Researcher: The target is damage-inducible protein CinA from a Flavobacteriales bacterium, possibly a single domain of it.

Target sequence: MKILPKDLSKILLENKFTISVAESCSAGGISSCICSVPGSSTYFLGGIVAYSNLSKQRDLGVREEDIKKFSEVSDVVAKQMSLGVKRKFNSDFSISTTGYSGPDGLDVGKVFISISNPLETVVKKYDFKGSRQEITNQIIETSLQNLISEIKLFIFSNK

Starting minibinder: QVFEPIIAKNPQDALKKLKPIGPNDKVHVVATPFDDDDDDDVEYQVILQVLRTKADGSKEKEEHVFRANEEELAEFVEAILARINQ

All structures and binding effects here are inferred by computation, not observed. What happens with V2A and P33N?

Modeller: Computed binding goes down sharply. The binder's loop residue Val2 rests against target Asp75 and Val123, while Pro33, on its first strand, grazes target Ile3 and Asp7. The variant has no reliable placement, so neither swap can be singled out.

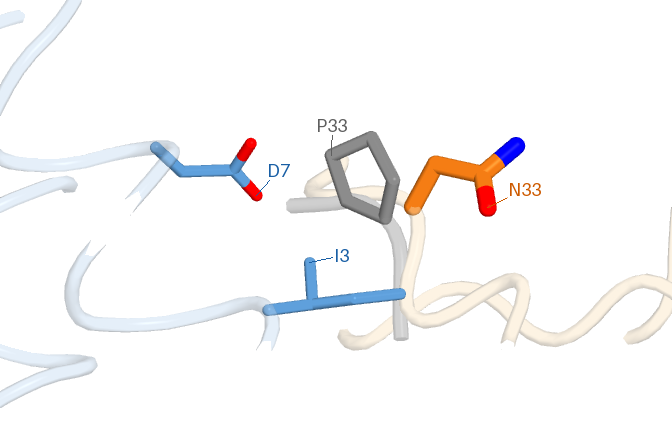
P33N overlaid on the earlier pose near target Ile3 and Asp7, with the old side chain gray, the new one orange and target residues blue. In every panel, a dashed line is a polar contact in that particular model; the text counts only contacts that most of the models share.

Researcher: What about P33I with Q45L?

Modeller: The pair is predicted to be neutral. Binder Ile33 makes the same glancing contact as proline. On the second strand, Leu45 still touches target Gln145 but cannot hydrogen-bond to it as glutamine does. The parent sequence, meaning the best so far, stays unchanged.

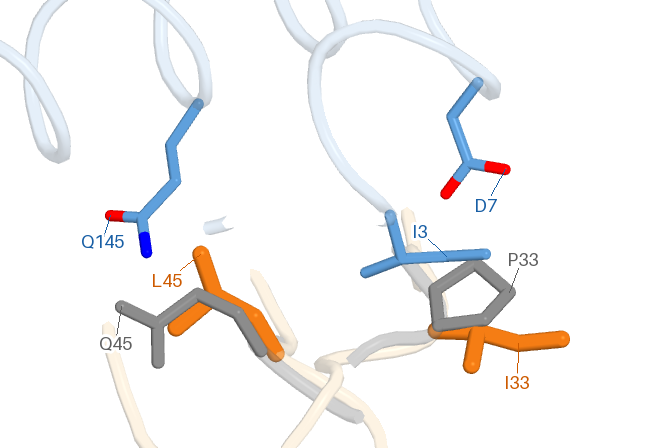
P33I and Q45L with target Ile3, Asp7 and Gln145.

Researcher: And P5Y with Q45S?

Modeller: That is expected to reduce affinity greatly. Binder Pro5, in the opening loop, lies against target Lys124 and Tyr126. Tyrosine may be too bulky there, or serine too short to reach target Gln145, but no dependable pose emerges to settle it.

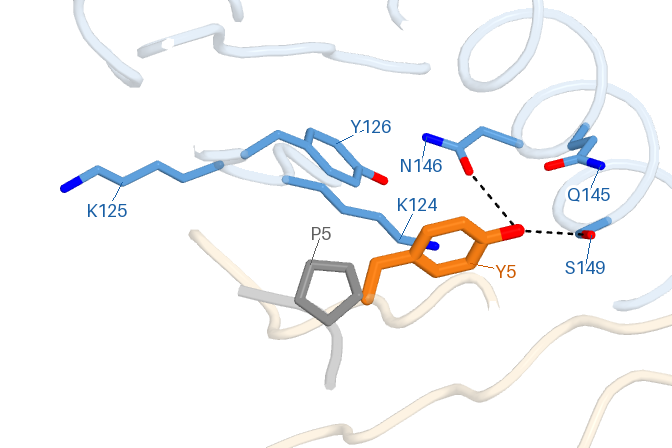
P5Y with target Lys124, Lys125 and Tyr126, plus Gln145, Asn146 and Ser149.

Researcher: The next step combines F3V and H28F.

Modeller: Computed binding goes up, and both swaps enter the parent sequence. Binder Val3 gives up phenylalanine's contacts with target Val122 and Lys124 but keeps the backbone hydrogen bonds to Val123 and Lys125. On the binder's first strand, Phe28 meets target Leu153 and Phe156 as histidine does, and its nonpolar ring plausibly suits that oily helix surface better. Binder Gln49 and Lys61 also gain polar links to target Glu150, so the credit cannot be divided.

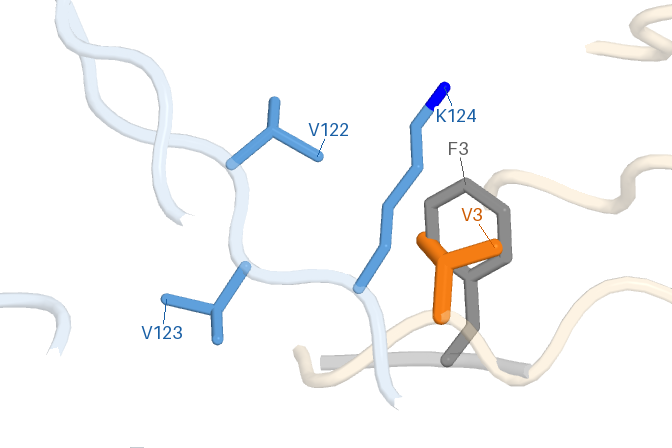
F3V beside target Val122, Val123 and Lys124.

Researcher: How do F28Y and D35V fare?

Modeller: The variant is far less likely to bind, by the model, and cannot be placed with confidence. Tyrosine might bring an unwelcome hydroxyl to target Leu153 and Phe156. Binder Asp35, in a loop, only brushes target Lys2, though replacing it could disturb that loop.

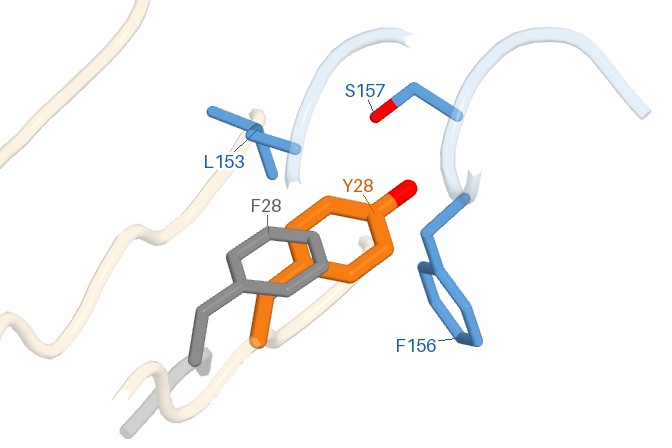
F28Y near target Leu153, Phe156 and Ser157.

Researcher: What if P33I comes with K61R?

Modeller: This is expected to enhance affinity, and both swaps are kept. Binder Ile33 touches target Ile3, as proline does in the parent sequence. On the third strand, Arg61 loses lysine's salt bridge to target Glu120, retains the one to Glu150 and lies against Val122. That added contact may outweigh sitting near the target's positive Lys124, though arginine's effect is not isolated.

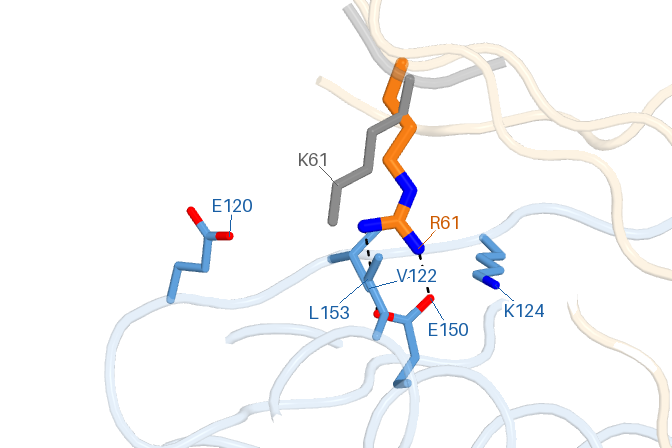
K61R among target Glu120, Val122, Lys124, Glu150 and Leu153.

Researcher: Does Q1E with F34W change anything?

Modeller: Computed binding holds level, so neither is kept. Binder Glu1 gains a backbone hydrogen bond to target Val123, and loop residue Trp34 leans on target Glu141 as phenylalanine does. Binder Thr32 gains contact with target Gln145 while binder Gln45 loses its hydrogen bond there, so gains and losses may cancel.

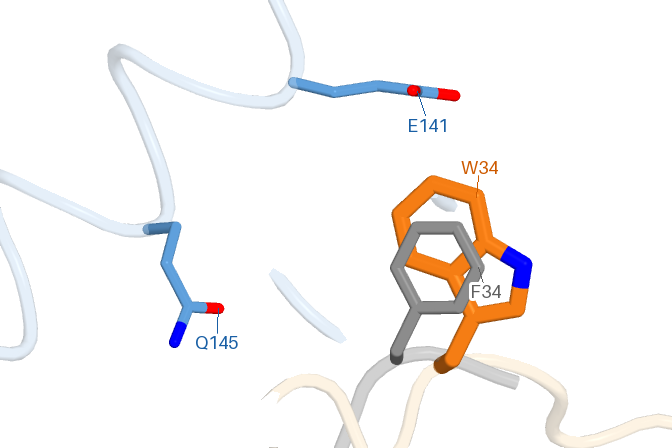
F34W beside target Glu141 and Gln145.

Researcher: What about F28I and V30E?

Modeller: Together they are predicted to be deleterious. Binder Ile28 only skims target Leu153 and Phe156. Nearby on the first strand, Glu30 trades valine's contact with target Ser149 for a salt bridge to Lys152, which may not repay the lost hydrophobic contact.

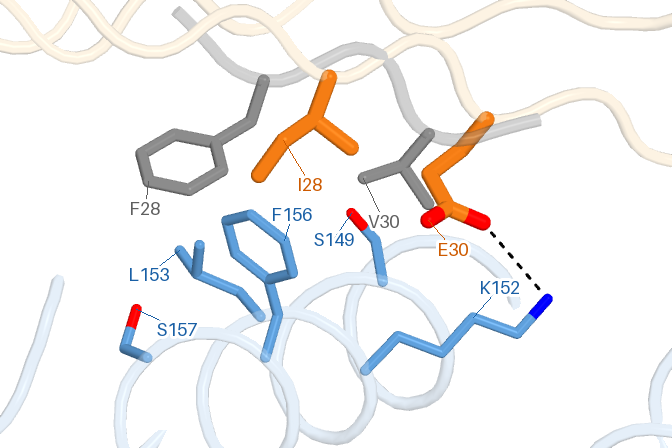
F28I and V30E facing target Ser149, Lys152, Leu153, Phe156 and Ser157.

Researcher: And I33T with R61L?

Modeller: Computed binding goes down. The smaller, more polar binder Thr33 hardly reaches target Ile3. Binder Leu61 escapes the like charge of target Lys124, but forfeits the Glu150 salt bridge and most contact with Val122. Either loss could matter.

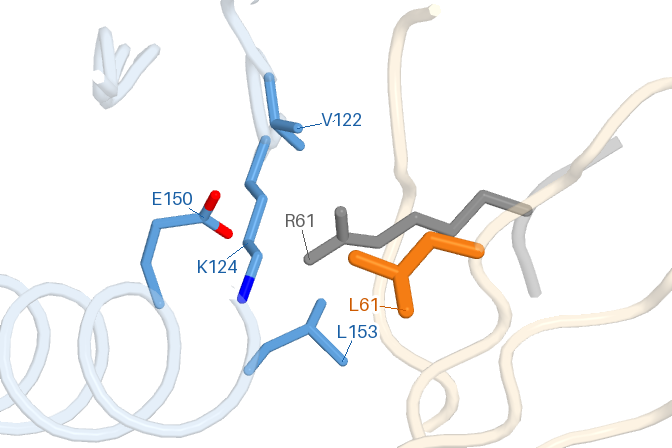
R61L with target Val122, Lys124, Glu150 and Leu153.

Researcher: Suppose the step is V3R with Q49S.

Modeller: It is expected to reduce affinity substantially. Binder Arg3 keeps the backbone pairing and touches target Val122, but its charge may be unwelcome near the target's lysines. On the second strand, Ser49 loses glutamine's hydrogen bond to target Glu150 and finds no lasting partner. Binder Glu63 also stops packing against target Lys124.

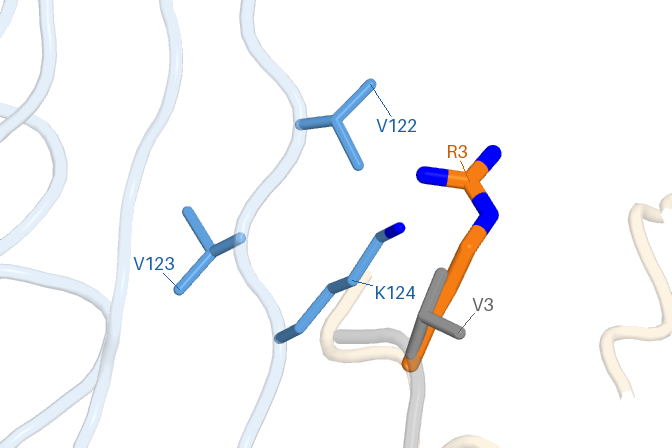
V3R beside target Val122, Val123 and Lys124.

Researcher: What do F28I and E63R do?

Modeller: They are predicted to be strongly deleterious. On the binder's third strand, Arg63 forms a salt bridge with target Glu150 in place of glutamate's bridge to Lys124. The binder shifts: its Ile28 now reaches target Ser157 as well as Leu153 and Phe156, but its Val3 loses the backbone pairing. Since other F28I variants need not shift this way, the charge reversal is a plausible cause.

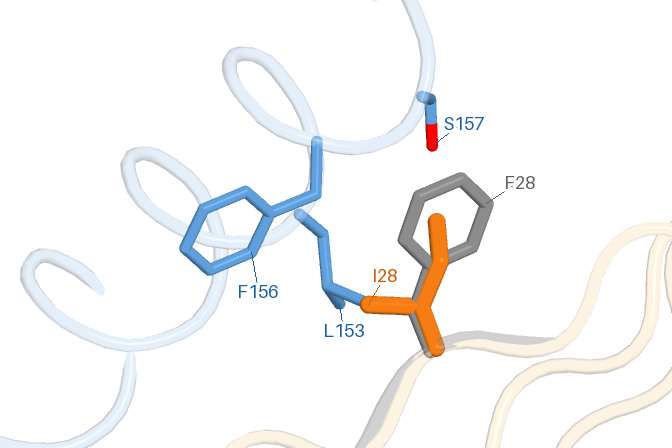
F28I with target Leu153, Phe156 and Ser157, the old binder overlaid on the new pose.

Researcher: How about A31M and F34R?

Modeller: The model makes this variant less likely to bind. Binder Met31, on the first strand, grazes target Lys152 just as alanine does. Binder Arg34 replaces ring packing on target Glu141 with a salt bridge, perhaps a poor trade if that bridge is exposed to water.

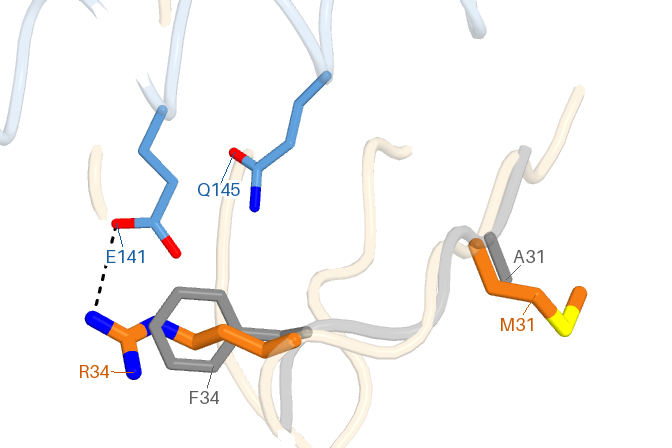
F34R and A31M with target Glu141 and Gln145.

Researcher: And F28I paired with A31I?

Modeller: Computed binding falls. Binder Ile28 still contacts target Leu153 and Phe156, and Ile31 only brushes target Lys152. Binder Gln49 loses its hydrogen bond to target Glu150, but the contacts explain little. Every variant with F28I fares worse, which suggests the ring matters, although that swap never appears alone.

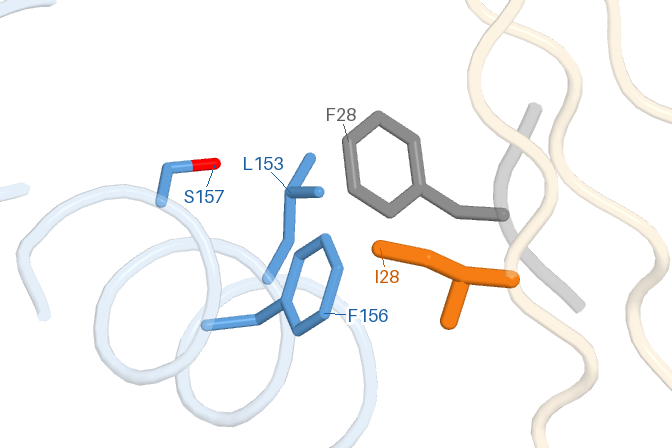
F28I against target Leu153, Phe156 and Ser157.

Researcher: What follows from V30I and Q49V?

Modeller: They are predicted to be beneficial, and both join the parent sequence. Binder Ile30 extends valine's contact with target Ser149 to Lys152 and Leu153, plausibly filling out the hydrophobic patch beside binder Phe28. Binder Val49 drops the hydrogen bond to target Glu150 and only skims Leu153. That bond therefore looks dispensable here, and valine's preference for strands may help.

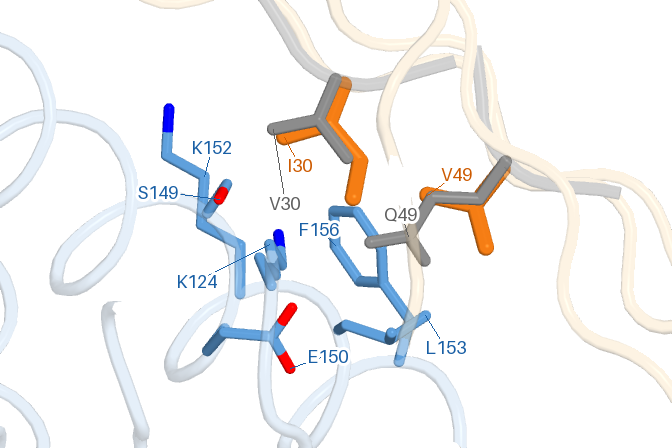
V30I and Q49V with target Lys124, Ser149, Glu150, Lys152, Leu153 and Phe156.

Researcher: What about V2A with Q45N?

Modeller: Computed binding is about unchanged, so the parent sequence stands. Binder Ala2 keeps contact with target Asp75 and adds Phe112 and Val123, while the shorter Asn45 loses the hydrogen bond to target Gln145. Alanine's tolerance here hints that P33N is the problem in the first step, though the parent sequence differs.

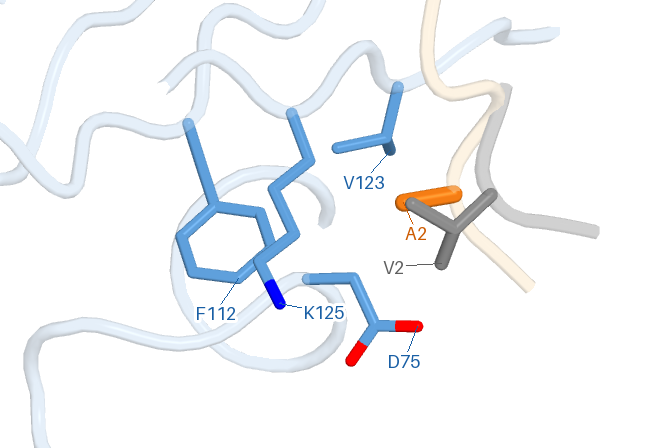
V2A with target Asp75, Phe112, Val123 and Lys125.

Researcher: Which design is best overall, and what does this target want?

Modeller: The best carries F3V, H28F, V30I, P33I, Q49V and K61R. It has a confidently modelled interface and is far more likely to bind than the start, by the model.

Final sequence: QVVEPIIAKNPQDALKKLKPIGPNDKVFVIATIFDDDDDDDVEYQVILVVLRTKADGSKEREEHVFRANEEELAEFVEAILARINQ

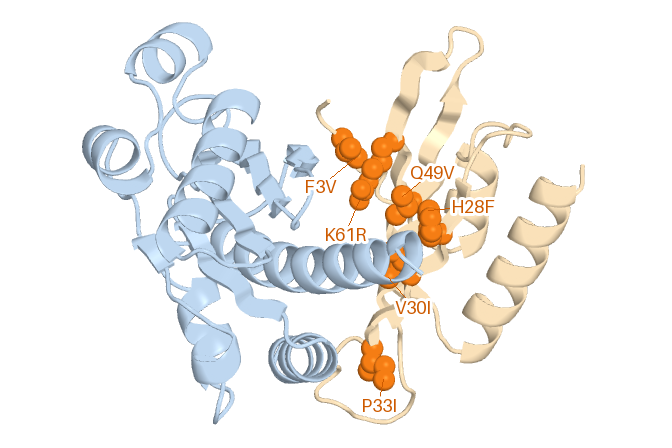
The final complex, with the target pale blue, the binder pale orange and side chains that differ from the start as orange spheres.

Modeller: The predictions favor a binder that grips both a strand and a helix of the target. Along the strand, binder Val3 pairs its backbone with target Val123 and Lys125, and binder Pro5 rests on Lys124 and Tyr126. On the helix, binder Phe28 and Ile30 supply nonpolar cover around target Leu153, Phe156 and Lys152. Elsewhere, binder Ile33 meets target Ile3, and an aromatic ring at binder position 34 suits target Glu141.

They also favor matched charges: binder Arg61 with target Glu150, binder Glu63 with target Lys124, and binder Arg67 with target Glu141. The hydrogen bonds from binder positions 45 and 49 appear optional.

The swaps to avoid, each judged only as part of a pair, include arginine at binder positions 3, 34 or 63, tyrosine at 5 or 28, isoleucine at 28, glutamate at 30, bulk at 31, polar residues at 33 and leucine at 61. Where a new salt bridge displaces existing packing, the predictions tend to favor keeping the packing.